The surface covered by this nanobody (VHH) lay across helices, strands and loops of a HicB-related protein from Enterobacterales. It mixed acidic side chains with aromatic and aliphatic patches and a few basic residues.

Target sequence: MSKPSAPNTLEIAGQPAVISYVSELGAFRGKFLGLAGYCDFVSDSIQGLKKEGVISLREYLDDCSAAGIEPYTK

Starting nanobody: EVQLQESGGGLVQAGGSLRLSCAASGRTFGIVSVGWFRQAPGKEREFVAEIRWRRGNTYYADSVKGRFTISRDNAKNTVYLQMNSLKPEDTAVYYCAADSHIGDDYDYWGQGTQVTVSS

This is the structural model for those sequences.
Amino acid sequence: MSKPSAPNTLEIAGQPAVISYVSELGAFRGKFLGLAGYCDFVSDSIQGLKKEGVISLREYLDDCSAAGIEPYTK
Amino acid sequence: EVQLQESGGGLVQAGGSLRLSCAASGRTFGIVSVGWFRQAPGKEREFVAEIRWRRGNTYYADSVKGRFTISRDNAKNTVYLQMNSLKPEDTAVYYCAADSHIGDDYDYWGQGTQVTVSS
Repeated sequence: MSKPSAPNTLEIAGQPAVISYVSELGAFRGKFLGLAGYCDFVSDSIQGLKKEGVISLREYLDDCSAAGIEPYTK
Repeated sequence: EVQLQESGGGLVQAGGSLRLSCAASGRTFGIVSVGWFRQAPGKEREFVAEIRWRRGNTYYADSVKGRFTISRDNAKNTVYLQMNSLKPEDTAVYYCAADSHIGDDYDYWGQGTQVTVSS
């Protein structure tokens, strides 16, 4: 079953992210959608983005838990 | 609520080296990344280097690869930019900047430190 998606969107650990190439970094960047805060990740490759995204989302959720902050938008 | 303070700028001859420091204070636990940017008079601000706070992955602009090294001292919440083989074209105000998981919608920036490379 296909999902509605914006161009250049990837799902990582059940969470959608917008993917772009950032010339300033010389790398691909993903930014998670649907979060109350900010969570991005960077890699030289799309496959590496998936790995980095899992780690970054874990870090984000841990930081929210430690701060007592709801991680997702309502 | 993250505050950044740059230091280490100055005047140096072409071919020389300089190390910039970026000290982070305040609510640093949620930092995602710290980067260095620079701006020469009349030019747009440009990316120089970035370090991912926890993983330590580094990224560099093509113009500085092989000459500059970004690093972090975990014990001091300080990020460094080691600048080697400096060129007059590296002359600029250097800013450090940080992104954080939690906080305001804005990026956090220092006030800048001047680097001048004479020929």

Residues were numbered sequentially along each chain, without an antibody numbering scheme. One helical stretch of the target presented E52, I55, S56, E59, Y60, D63, C64 and A67, followed by I69 in a loop. The site also included the loop around Y38, strand residues A27, R29, K31, D40 and V42, and helical E24 and L25.

All structures and effects on binding came from computational prediction, and none was measured. Each mutant was compared with the parent sequence, the best design at that point.

## Mutant 1: position 55

The first substitution was R to E at position 55, in CDR2. The arginine had formed a salt bridge with target E52 and packed against target I55. The change was predicted to weaken binding, and the parent sequence was kept. The mutant could not be placed reliably on the target, possibly because a favorable charge pair had been removed.

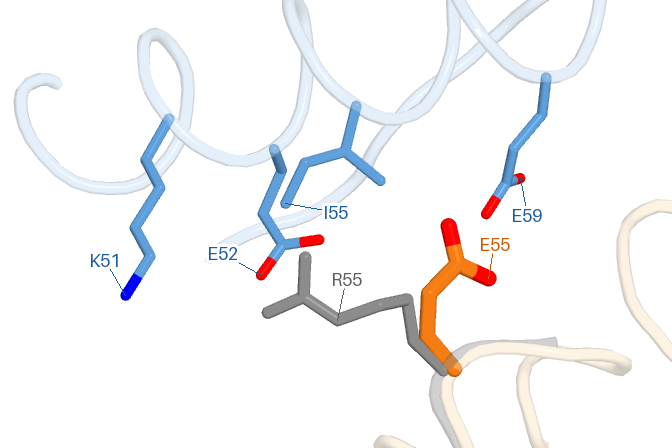
R to E at position 55, overlaid on the parent's pose near target K51, E52, I55 and E59, with the old side chain gray, the new one orange and target residues blue. These views use one predicted model apiece and draw its polar contacts as dashes; only those that persist from model to model count as bonds in the text.

## Mutant 2: position 54

Binder R54, also in CDR2, lay against target E59 and made a salt bridge with target D63. Changing R to S at position 54 was computed to be strongly unfavorable, and the position of the nanobody became uncertain. Serine is short and uncharged, so it probably could not replace either interaction with the acidic helix.

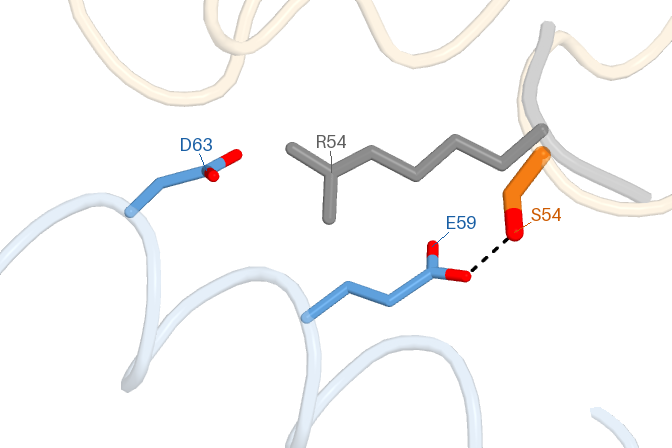
R to S at position 54, with target E59 and D63.

## Mutant 3: position 30

In CDR1, G to E at position 30 replaced a glycine that only grazed target D63. A large weakening of binding was predicted. No dependable model of the complex emerged. The new carboxylate may have been repelled by D63, or the loop may have needed the backbone freedom of glycine.

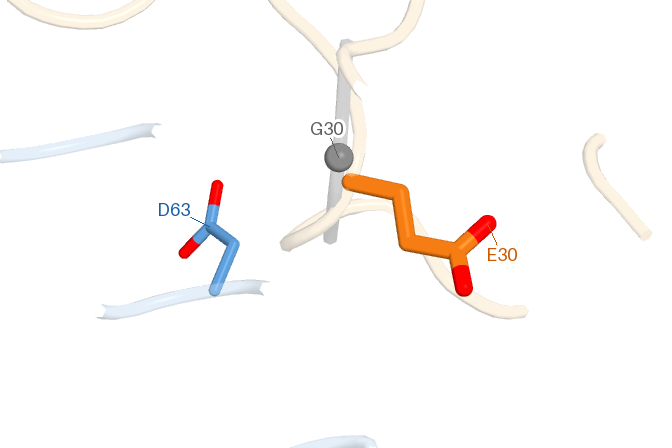
G to E at position 30, with target D63.

## Mutant 4: position 55

R to W at position 55 put a bulky aromatic ring in place of the arginine that contacted target E52 and I55. This was predicted to be highly deleterious, and the binding mode was left unresolved. Since neutral tryptophan fared even worse than glutamate, repulsion alone could not explain this position. The likelier common cause was loss of a flexible, positive side chain.

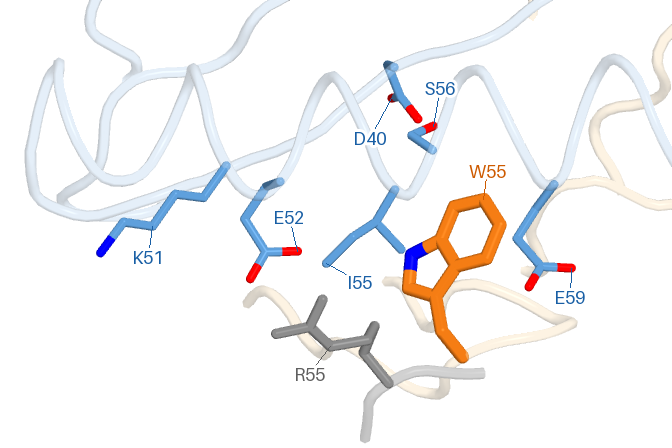
R to W at position 55, with target D40, K51, E52, I55, S56 and E59.

## Mutant 5: position 29

Binder F29 in CDR1 made only faint contact with target D63 and A67. The substitution F to M at position 29 was predicted to be neutral, so the parent sequence stayed. Methionine brushed the same residues and target A66 as well. Such a peripheral position apparently accepted either hydrophobic side chain.

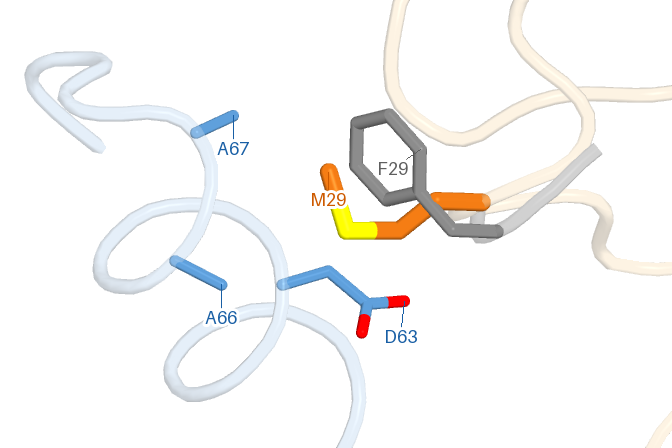
F to M at position 29, with target D63, A66 and A67.

## Mutant 6: position 52

R to N at position 52 altered a CDR2 residue that both formed a salt bridge with target D40 and hydrogen-bonded to its backbone. Binding was predicted to weaken sharply, and no trustworthy orientation was found for the mutant. Asparagine can donate hydrogen bonds, but it probably lacked the reach and charge to engage D40 in the same way.

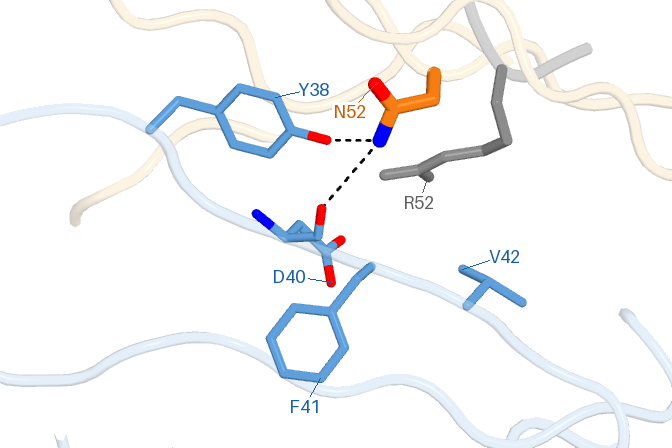
R to N at position 52, with target Y38, D40, F41 and V42.

## Mutant 7: position 54

R to A at position 54 cut back to a methyl group the side chain that met target E59 and D63. The computed effect was very unfavorable, and the complex could not be modelled with confidence. Alanine and serine gave the same result, suggesting that a small residue, polar or not, could not stand in for arginine. Length and charge were lost together, so their roles were not separated.

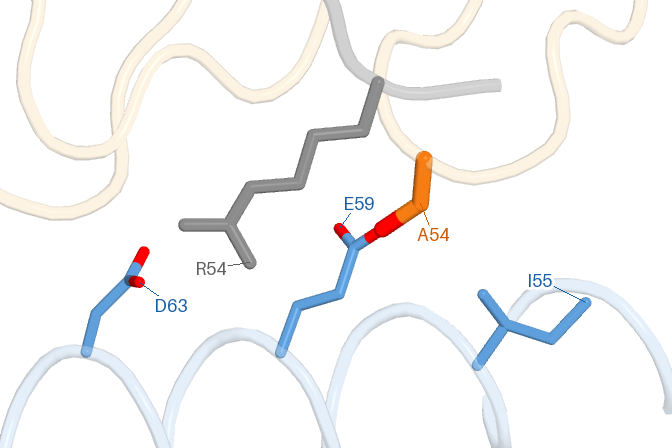
R to A at position 54, with target I55, E59 and D63.

## Mutant 8: position 59

Binder Y59 in CDR2 rested on target A27 and V42 and hydrogen-bonded to the V42 backbone. Y to R at position 59 was predicted to weaken binding greatly. The model gave no clear placement for this mutant. These strand residues offered a nonpolar surface, which presumably suited an aromatic ring better than a charged group.

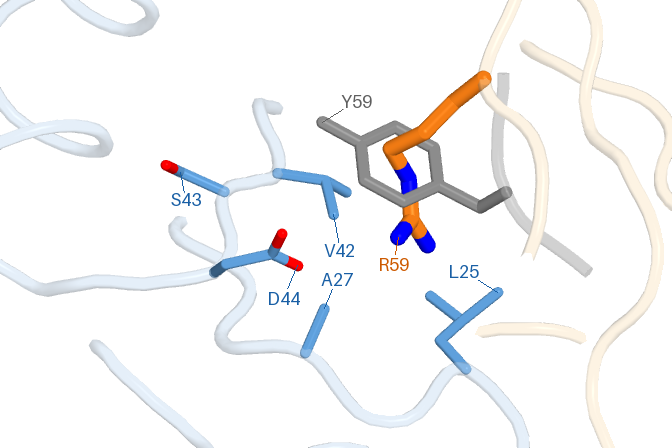
Y to R at position 59, with target L25, A27, V42, S43 and D44.

## Mutant 9: position 50

The substitution E to I at position 50 removed a CDR2 glutamate that lightly touched target L25 and V42. It was predicted to be severely deleterious, with no reliable pose remaining. The parent's slight contacts did not explain this, since isoleucine would ordinarily suit such neighbors. The glutamate may have supported nearby binder side chains.

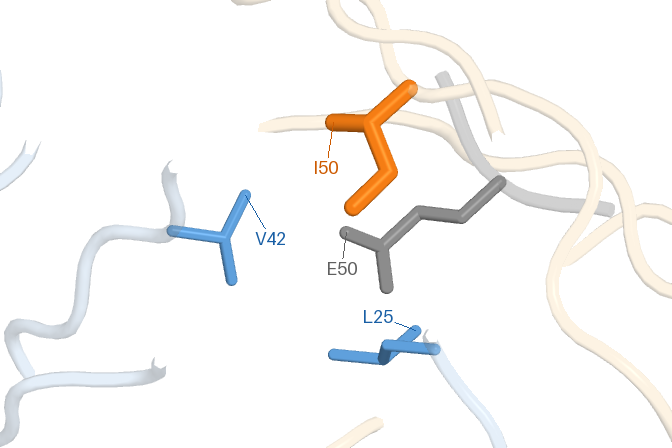
E to I at position 50, with target L25 and V42.

## Mutant 10: position 99

In CDR3, binder D99 packed against target Y38 and hydrogen-bonded to it, while sitting near the like charge of target D40. D to Y at position 99 was computed to be unfavorable, and the starting design remained the parent sequence. Tyrosine kept the packing against Y38 but lost the hydrogen bond. Relief of the charge repulsion apparently did not make up for that loss.

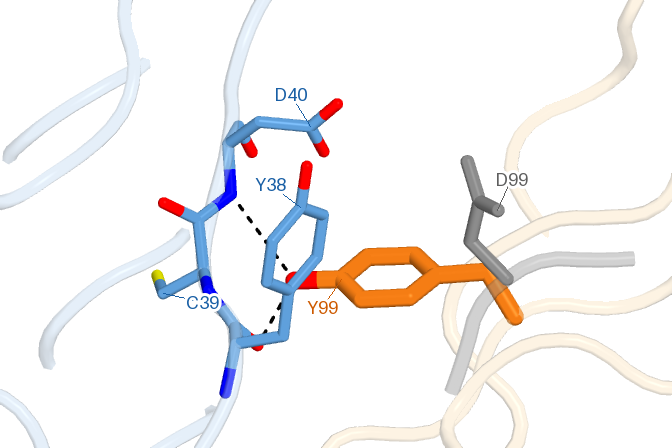
D to Y at position 99, with target Y38, C39 and D40.

## Mutant 11: position 99

D to R at position 99 reversed the charge of the residue lying against target Y38 and near target D40. This was predicted to strengthen binding greatly, and the mutant became the parent sequence.

Arginine retained the hydrogen bond and packing with Y38, and it also packed against D40 and formed a salt bridge with it. Set beside the tyrosine result, this suggested that the gain came from turning repulsion into attraction while preserving the bond to Y38. A new like-charge approach to target R29 was apparently tolerated.

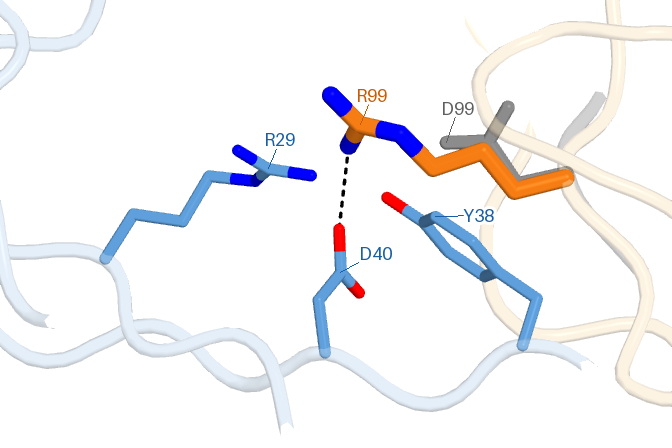
D to R at position 99, with target R29, Y38 and D40.

## Mutant 12: position 100

With R99 in place, S to I at position 100 enlarged a CDR3 residue that had marginal contact with target Y38. The prediction was for much weaker binding, and serine was retained. Isoleucine still only skimmed Y38, while a salt bridge between binder D105 and target R29 disappeared. The branched side chain may have shifted the loop.

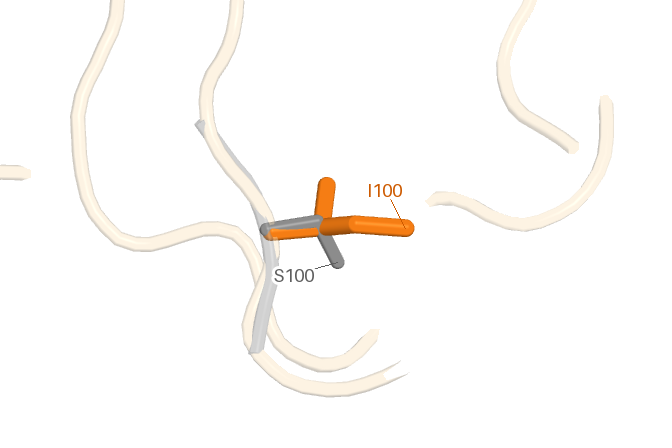
S to I at position 100, with no target residue close enough to be drawn.

## Mutant 13: position 52

In the parent sequence, binder R52 packed against target D40 and V42, besides holding D40 by a salt bridge and a backbone hydrogen bond. Y to this position, as R to Y at position 52, was computed to be strongly unfavorable. How the mutant would sit on the target was unclear. Neither tyrosine here nor asparagine earlier had replaced arginine, which pointed to a need for a long, positive side chain at D40.

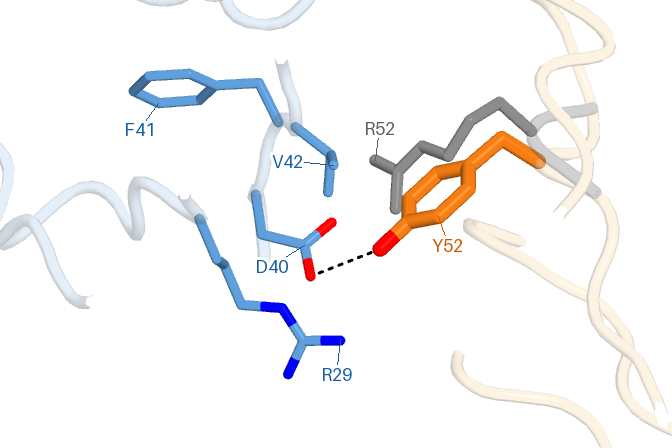
R to Y at position 52, with target R29, D40, F41 and V42.

## Mutant 14: position 102

Binder I102 in CDR3 packed against target I69. The substitution I to F at position 102 was predicted to be beneficial and was carried forward with R99 in the new parent sequence. Phenylalanine kept the I69 contact and extended onto target D63, C64 and A67. The larger ring probably covered more of the mostly nonpolar patch at the end of the helix.

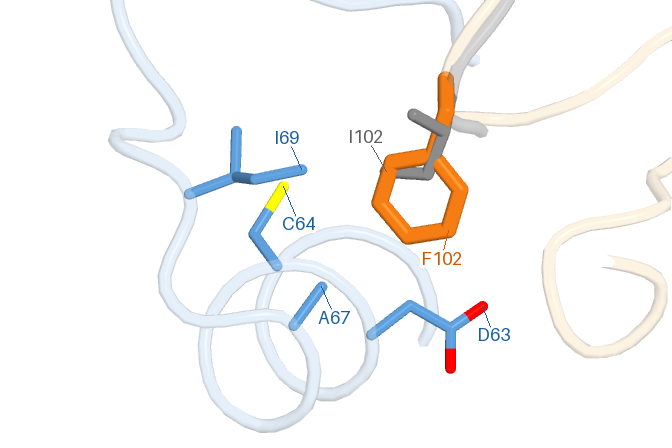
I to F at position 102, with target D63, C64, A67 and I69.

## Mutant 15: position 101

H to L at position 101 changed a CDR3 residue that packed against target C39, E59, Y60 and D63. The histidine also hydrogen-bonded to D63 and made a backbone-to-backbone hydrogen bond with target Y38. Binding was predicted to weaken substantially.

Leucine kept the backbone bond and the packing against Y60 and D63, but lost the D63 hydrogen bond and the C39 and E59 contacts. Binder F102 also left D63, among other shifts, and a new salt bridge from binder D104 to target K31 did not compensate. Leucine probably fitted this partly polar site less closely.

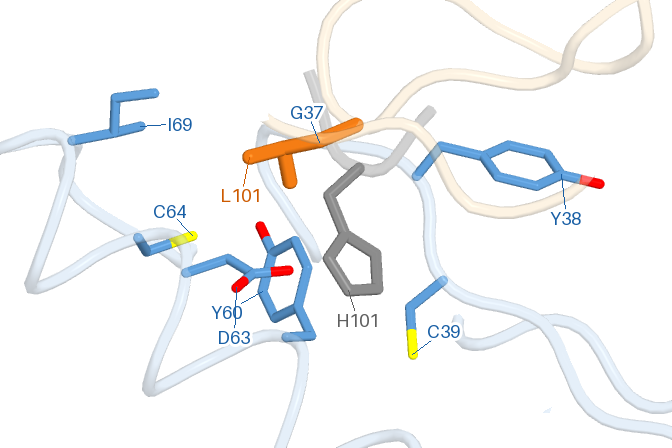
H to L at position 101, with target G37, Y38, C39, Y60, D63, C64 and I69.

## Mutant 16: position 101

H to Y at position 101 placed a larger polar ring where histidine had met target Y38, C39, E59, Y60 and D63. The substitution was predicted to be markedly deleterious, and histidine stayed.

Tyrosine preserved the hydrogen bonds to Y38 and D63, yet it too lost the packing against C39 and E59. Binder F102 lost contact with target D63 and A67. A hydrogen bond to D63 was therefore not sufficient. Both replacements suggested that histidine's compact shape filled the site while leaving F102 well seated.

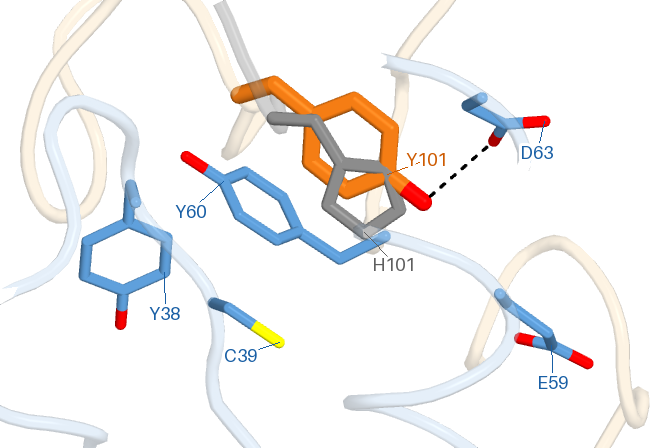
H to Y at position 101, with target Y38, C39, E59, Y60 and D63.

## Mutant 17: position 103

Binder G103 in CDR3 just brushed target G37 and Y38. G to P at position 103 was computed to be highly unfavorable and was not kept. Proline made no consistent target contact. Binder Y59 gained a hydrogen bond to the target V42 backbone, but binder R52 lost its packing against V42, and binder R55 lost its bonds to target S56 and E59. A stiffened CDR3 may have altered how the whole nanobody sat.

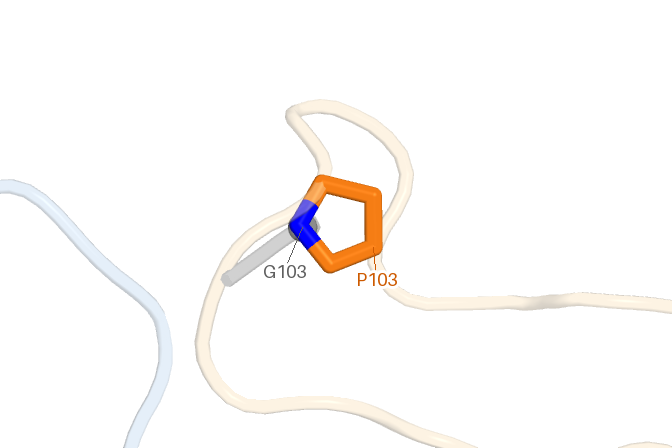
G to P at position 103, with no target residue close enough to be drawn.

## What the predictions favored

The best design was mutant 14, which combined D to R at position 99 with I to F at position 102. Its interface was modelled with confidence, and it was predicted to bind far more strongly than the starting nanobody.

Final nanobody: EVQLQESGGGLVQAGGSLRLSCAASGRTFGIVSVGWFRQAPGKEREFVAEIRWRRGNTYYADSVKGRFTISRDNAKNTVYLQMNSLKPEDTAVYYCAARSHFGDDYDYWGQGTQVTVSS

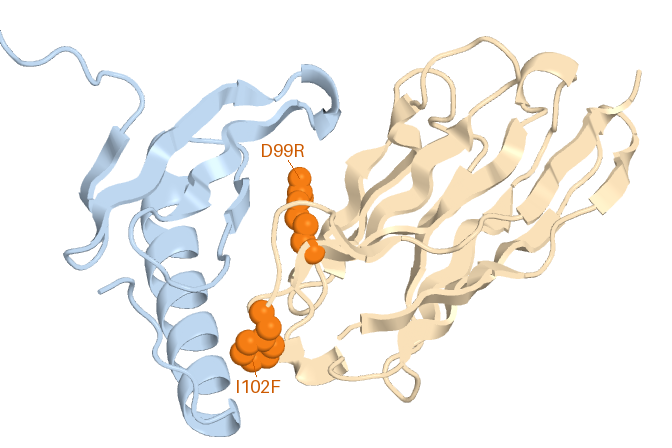
The final complex, with the target pale blue, the binder pale orange and the side chains that differ from the start as orange spheres.

The predictions favored long, positive side chains facing the target's acidic residues. Binder R52 and R99 paired with target D40, binder R54 with target D63, and binder R55 with target E52 and E59. Shortening, neutralizing or reversing the CDR2 arginines was disfavored, as was adding an acid at position 30 near target D63.

Nonpolar patches favored aromatic rings, with binder Y59 on target L25, A27 and V42, and binder F102 on target C64, A67 and I69. Arginine was a poor substitute at position 59. Framework F47 against target E24 and L25, and binder D105 paired with target R29, also contributed contacts but were not varied.

At position 101, the predictions preferred a compact polar ring, histidine, between target Y38 and the acidic helix. They also favored leaving binder G30, E50, S100 and G103 alone. These residues had little contact with the target, yet the substitutions tried there carried large predicted penalties, and among the lightly touching positions only 29 tolerated its replacement.